The target is the curli assembly protein CsgC.

Target sequence: MHTLLLLAALSNQITFTTTQQGDIYTVIPQVTLNEPCVCQVQILSVRDGVGGQSHTQQKQTLSLPANQPIELSRLSVNISSEDSVKIIVTVSDGQSLHLSQQWPPSAQ

Starting binder sequence: GIVTLNFGPGVKIIFDADPETAKKLKEIEKKLPSLSEEERKILFDIVVEEYFHKFKNAIIIISPENWENEFEYIPR

A model of the two together, with the target as the first chain:
Amino acid sequence: MHTLLLLAALSNQITFTTTQQGDIYTVIPQVTLNEPCVCQVQILSVRDGVGGQSHTQQKQTLSLPANQPIELSRLSVNISSEDSVKIIVTVSDGQSLHLSQQWPPSAQ
Amino acid sequence: GIVTLNFGPGVKIIFDADPETAKKLKEIEKKLPSLSEEERKILFDIVVEEYFHKFKNAIIIISPENWENEFEYIPR
């Protein structure tokens, strides 16, 4: 039990650093892994506006080290009251590791 | 229309601009390959101050080299 709790404290996660200046949001997704991974990383941004949706997608296979947060990309978006923006990050090794997280956080 | 300005490896701004503004942005796009790295940094700041703050449908992306990047607009 003790050993599993310590390993859970080093759990794999995707986090976001967010800063805002006026209507401009700067979002930096980060990933922390408890073991090294050659992983496929995808960053999808979706802007849902009055006339339709805009998508951007970034994809790459990365050699990610363990036990430190790694910044993946930096996205700055202008978000007006008429639009909504979601940023979705996935990290996968094609086997047992699959992480997914969105910005802004969902209420579930 | 869509204009993508590439300021260097992994540094781009993508606009979905009206036709008049897109023409101005395309003139900037034509100049970018001929500029030095320092000139591109200066132009990046100018474009952010003069254009990015005025558009709803713009995004700045700074990513490591060799990332695949796509942009798509899906009308309702």

All structures and binding outcomes here are computed predictions, with no experimental measurements behind them.

## Mutant 1: I62E/E72S

The model says I62E/E72S strengthens the interface with the target. Both binder positions keep their backbone hydrogen bonds, Glu62 with target Ser73 and Arg74, and Ser72 with target His55. Binder Phe71 also gains contact with that histidine. A negative glutamate plausibly suits the positive arginine better than isoleucine does, though neither change is tested alone. This mutant becomes the current lead.

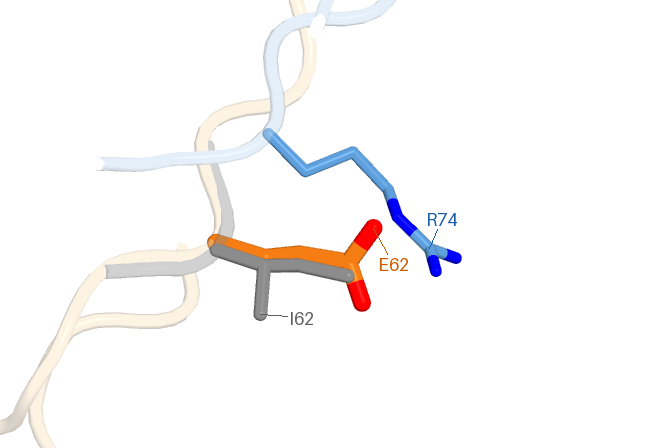
I62E beside target Arg74, with the old side chain in gray, the new one in orange and the target in blue. Throughout, dashed lines are the polar contacts of just the one model drawn; the description keeps to bonds found in a majority of the models.

## Mutant 2: F52T

The bottom line on F52T is much poorer predicted binding. Phe52, in the binder's second helix, rests against target Ile24, Ser76, Val77 and Asn78, and its backbone hydrogen-bonds to that asparagine. Threonine only grazes target Ile24 and Asn78, probably because it is too small and polar to cover the patch. Phe52 stays.

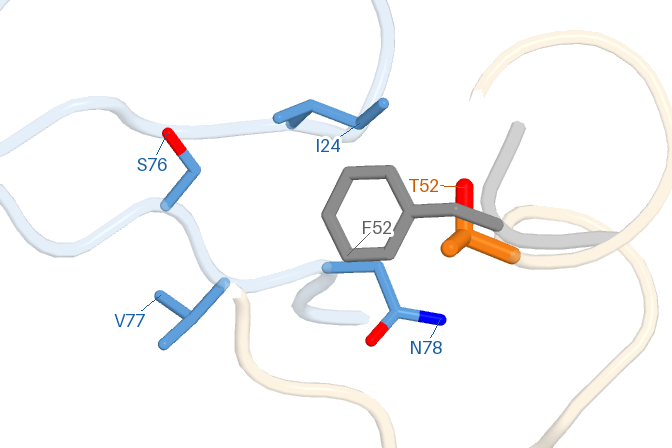
F52T with target Ile24, Ser76, Val77 and Asn78.

## Mutant 3: I61T/E62L

Carrying I61T/E62L, the binder is predicted to be far weaker than the current lead. In the lead's third strand, Ile61 lies against target Thr56 and Gln58, while its neighbor Glu62 pairs with target Arg74. The mutant cannot be placed reliably on the target, so there are no new contacts to interpret and neither change can be singled out. Both are dropped.

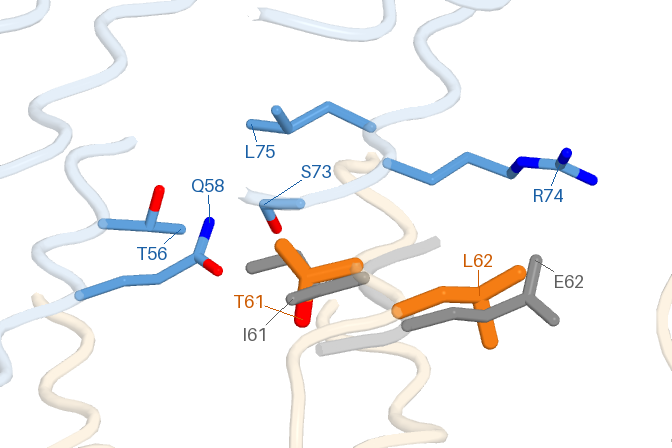
I61T/E62L with target Thr56, Gln58, Ser73, Arg74 and Leu75.

## Mutant 4: K12F

With K12F, the binder is expected to bind more tightly. Neither lysine nor phenylalanine at this second-strand position touches the target consistently, so the effect is presumably indirect, perhaps through a steadier binder sheet. Binder Ala58 gains backbone pairing with target Asn78, and binder Pro64 meets target Ser73, although binder Lys56 and Phe71 lose some contacts. K12F joins the current lead.

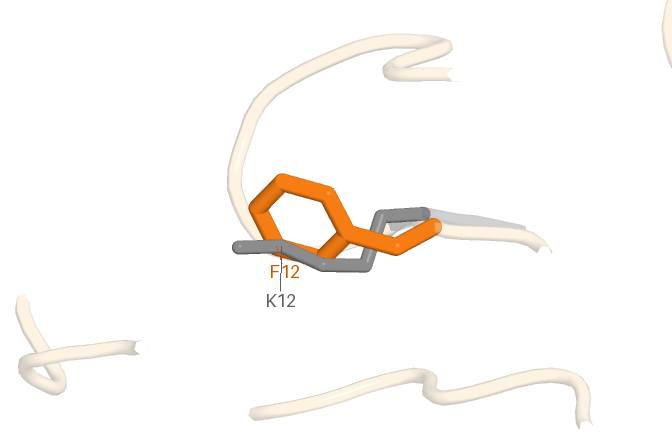
K12F, with no target residue near enough to draw.

## Mutant 5: Y73L

The model says Y73L weakens the interface. Tyr73, on the binder's fourth strand, lies along target Gly52, Gln53 and Ser54 and hydrogen-bonds to the backbone of target Gly51. Leucine keeps only the serine contact, and binder Arg76 loses its backbone pairing with target Gly51. Glycines leave the main chain exposed, which likely suits a flat ring with a hydroxyl group. Tyr73 stays.

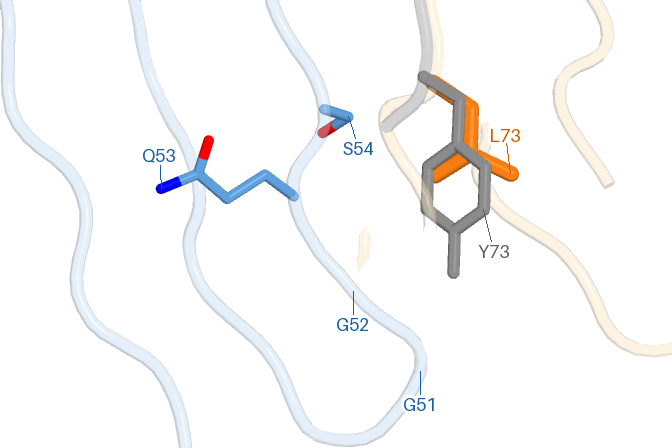
Y73L with target Gly51, Gly52, Gln53 and Ser54.

## Mutant 6: F52M/A58I

For F52M/A58I, the bottom line is much poorer predicted binding. Binder Met52 still reaches target Ile24, Ser76 and Val77, but loses the packing and hydrogen bond to target Asn78. Binder Ile58 keeps alanine's backbone bonds and adds another to that asparagine. Loss of the ring would fit the F52T result, though the bulkier isoleucine may also contribute. Neither change is kept.

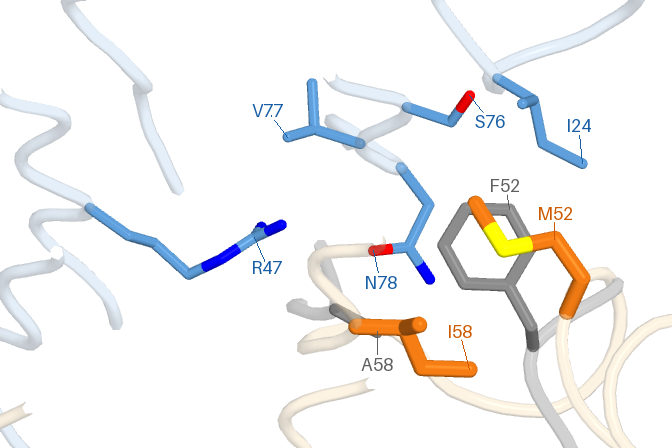
F52M/A58I with target Ile24, Arg47, Ser76, Val77 and Asn78.

## Mutant 7: I59Q/Y73R

Carrying I59Q/Y73R, the design is modelled as a weaker binder than the current lead. Binder Gln59 retains contact with target Val77 and adds a hydrogen bond to target Ser45. Binder Arg73 still bonds to target Gly51 but no longer lies along Gly52 to Ser54. The added bond may not repay that lost packing or the cost of taking glutamine out of water. The lead stands.

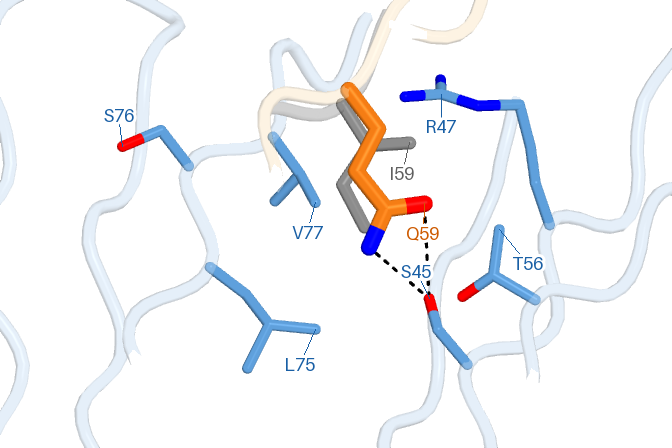
I59Q with nearby target residues, including Ser45 and Val77.

## Mutant 8: F71S

With F71S, the binder is expected to bind less tightly. Binder Phe71 presses against target Thr56, whereas serine hydrogen-bonds to it. Contacts shift elsewhere too: binder Asp16 gains a salt bridge to target Arg47, while binder Pro64 leaves target Leu72 and Ser73. Covering the threonine seems to be worth more than bonding to it, so Phe71 stays.

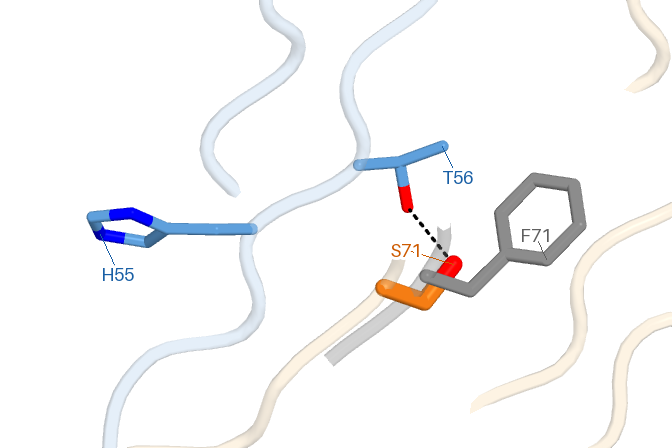
F71S with target His55 and Thr56.

## Mutant 9: E62D

The model says E62D greatly weakens the interface. In the current lead, Glu62 lies against target Arg74 and now forms a salt bridge with it. Aspartate keeps the backbone pairing but loses both side-chain interactions, along with the bond to target Ser73. It has the same charge and is one methylene shorter, which suggests that reach matters here. Glu62 stays.

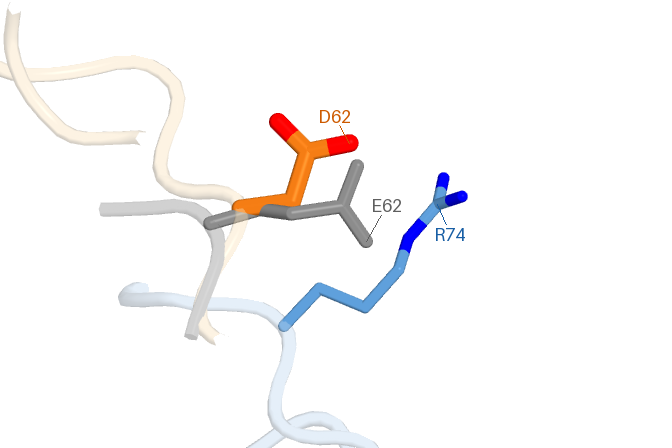
E62D with target Arg74.

## Mutant 10: F52W/I74K

The bottom line on F52W/I74K is poorer predicted binding. Binder Trp52 touches target Ile24 and Asn78 but gives up Ser76, Val77 and the hydrogen bond to Asn78. Binder Lys74 pairs with the backbone of target Gln53 just as isoleucine does. The contacts suggest that the larger ring fits less well, without ruling out a cost from lysine. Both changes are dropped.

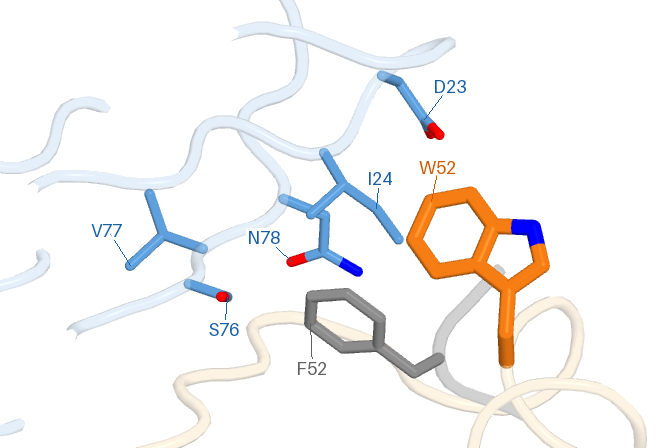
F52W with target Asp23, Ile24, Ser76, Val77 and Asn78.

## Mutant 11: F71L/I74T

Carrying F71L/I74T, the binder is predicted to be weaker than the current lead. Binder Leu71 still meets target Thr56, and binder Thr74 preserves the backbone pairing with target Gln53. Elsewhere, binder Pro64 loses target Ser73 and binder Asn57 bonds to target Arg47. These small shifts do not clearly explain the result. The lead is unchanged.

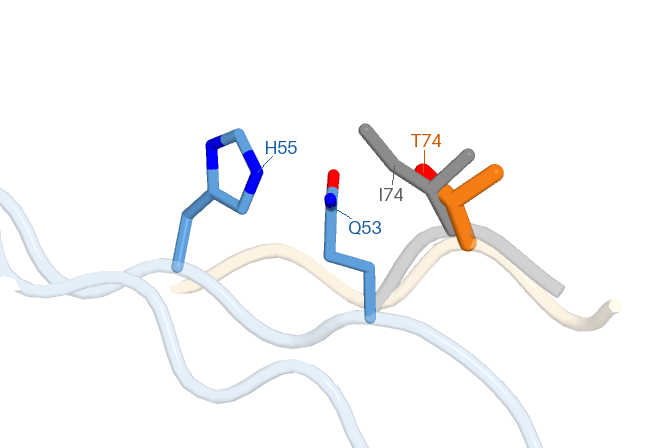
I74T with target Gln53 and His55.

## Mutant 12: I2L/I14V

With I2L/I14V, the binder is expected to bind more tightly. Position 2, on the binder's first strand, only brushes target Ser54 before and after. On its second strand, Val14 settles against target Thr56, which isoleucine hardly contacts. The smaller residue may allow a closer fit, though the changes are not tested separately. Binder Lys56 also gains contact with target Asn78, and binder Ser63 bonds to target Gln58. Both changes enter the current lead.

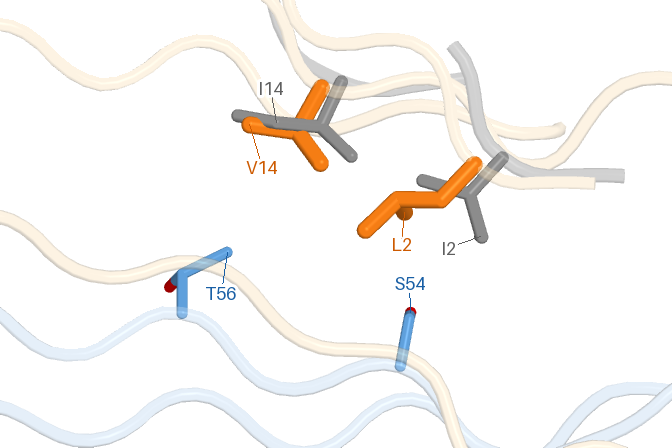
I2L/I14V with target Ser54 and Thr56.

## Mutant 13: K24E/H53L

The model says K24E/H53L weakens the interface. Binder His53 leans on target Ile24, whereas leucine only skims that residue and target Asn78. The binder's own position 24, in its first helix, has no lasting target contact with either side chain. Looser packing is a plausible cause, but the charge reversal could also matter. Neither change is kept.

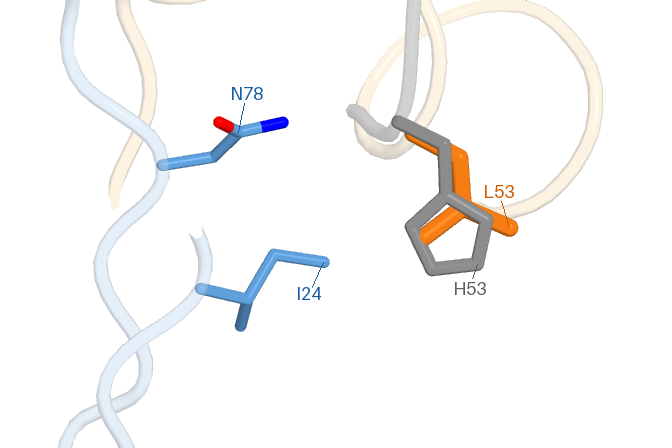
H53L with target Ile24 and Asn78.

## Mutant 14: K54R/F55I

For K54R/F55I, the bottom line is poorer predicted binding. Neither second-helix residue holds a steady target contact in the current lead, and their replacements merely graze target Asn78. Binder Asn57 gains contacts, but binder Lys56 loses target Asn78 and binder Ser63 loses target Gln58. Altered packing within the binder may be shifting these loops. The lead stands.

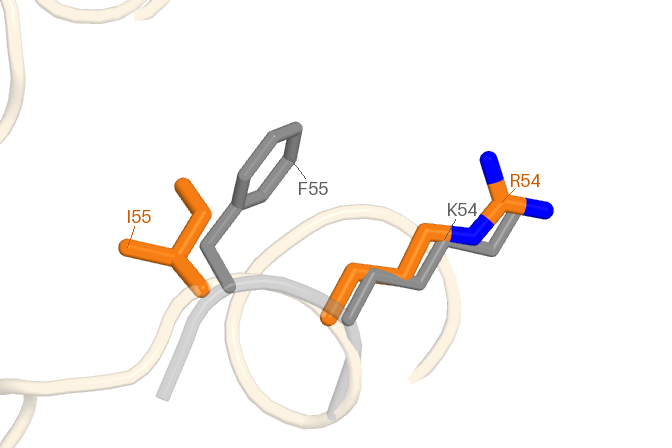
K54R/F55I, with no target residue near enough to draw.

## Mutant 15: D16P/F55I

Carrying D16P/F55I, the design is modelled as a far weaker binder than the current lead. Replacing binder Asp16 removes its salt bridge to target Arg47, and binder Lys56 loses its bridge to target Asp23 and its packing against Asn78 and Ser80. Binder Ile55 does gain a backbone bond to target Asn78. Proline lacks a backbone NH and may distort the second strand, though F55I could share the cost. Both are dropped.

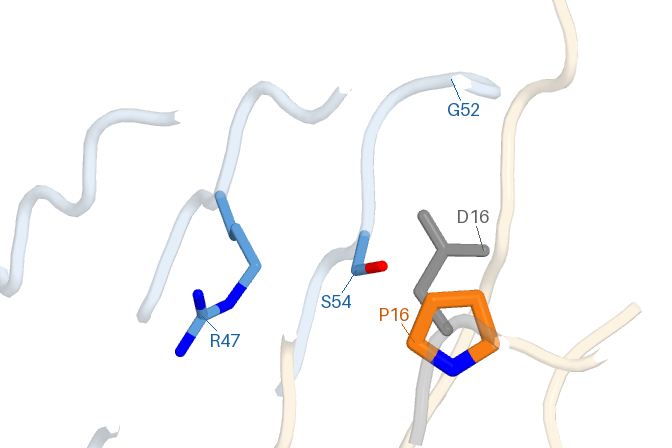
D16P with target Arg47, Gly52 and Ser54.

## Mutant 16: K24E/E29Q

With K24E/E29Q, the binder is expected to bind less tightly. Both positions lie in the binder's first helix and have no consistent target contact before or after, so the contacts offer no explanation. K24E also appears in mutant 13, but is never tested alone. The lead is unchanged.

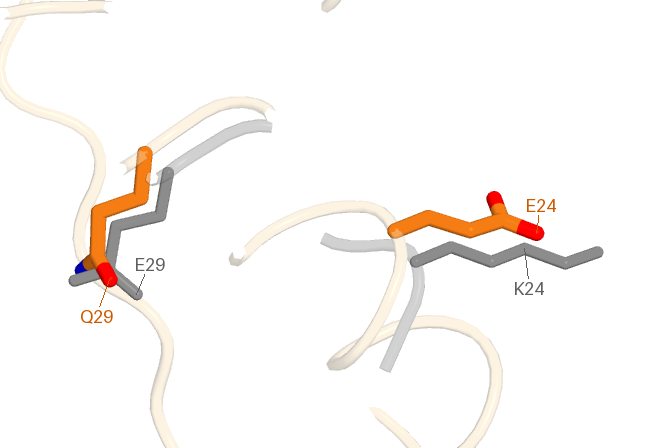
K24E/E29Q, with no target residue near enough to draw.

## The final design

The best design is mutant 12, which carries I2L/K12F/I14V/I62E/E72S. It is predicted to bind far better than the starting binder, and its interface is modelled with confidence.

Final binder sequence: GLVTLNFGPGVFIVFDADPETAKKLKEIEKKLPSLSEEERKILFDIVVEEYFHKFKNAIIIESPENWENEFSYIPR

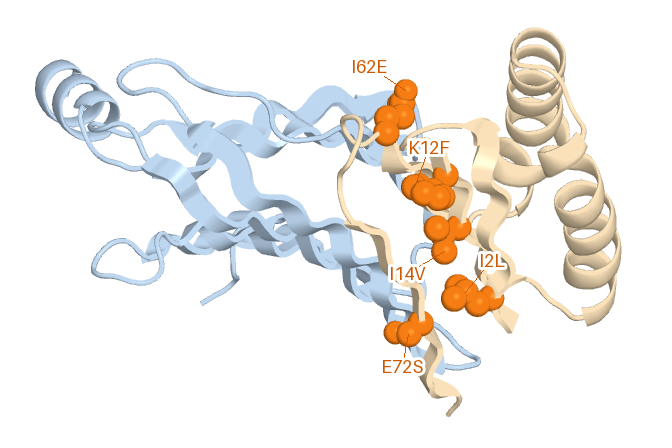
The final complex, with the target in pale blue, the binder in pale orange and side chains that differ from the start as orange spheres.

## What CsgC wants from a binder

The predictions favor a binder that pairs its strands with the target's: the third strand along target Arg74 to Asn78, and the fourth along target Gln53 to Lys59. Backbone pairing alone appears insufficient, since several mutants preserve it and still fare worse.

Single changes give the clearest preferences. Binder position 52 favors phenylalanine over the patch around target Ile24 and Val77. Position 62 favors glutamate, long enough to reach target Arg74. Position 71 favors phenylalanine against target Thr56, and position 73 favors tyrosine along target Gly51 to Ser54. Binder Phe12 helps without touching the target.

Paired changes give more tentative support to binder Val14 against target Thr56, binder Asp16 opposite target Arg47, and binder His53 on target Ile24. Binder Trp67 covers a largely hydrophobic patch including target Val41, Ile43, Leu62 and Leu72, while binder Lys56 and Arg76 form salt bridges with target Asp23 and Asp48, respectively. These three look worth keeping, although no mutant tests them.

The predictions argue against replacing the binder's interface rings with smaller or more flexible side chains, shortening its Glu62, or trading packing for a hydrogen bond. With less certainty, they also disfavor a larger ring at binder position 52 and proline in its second strand.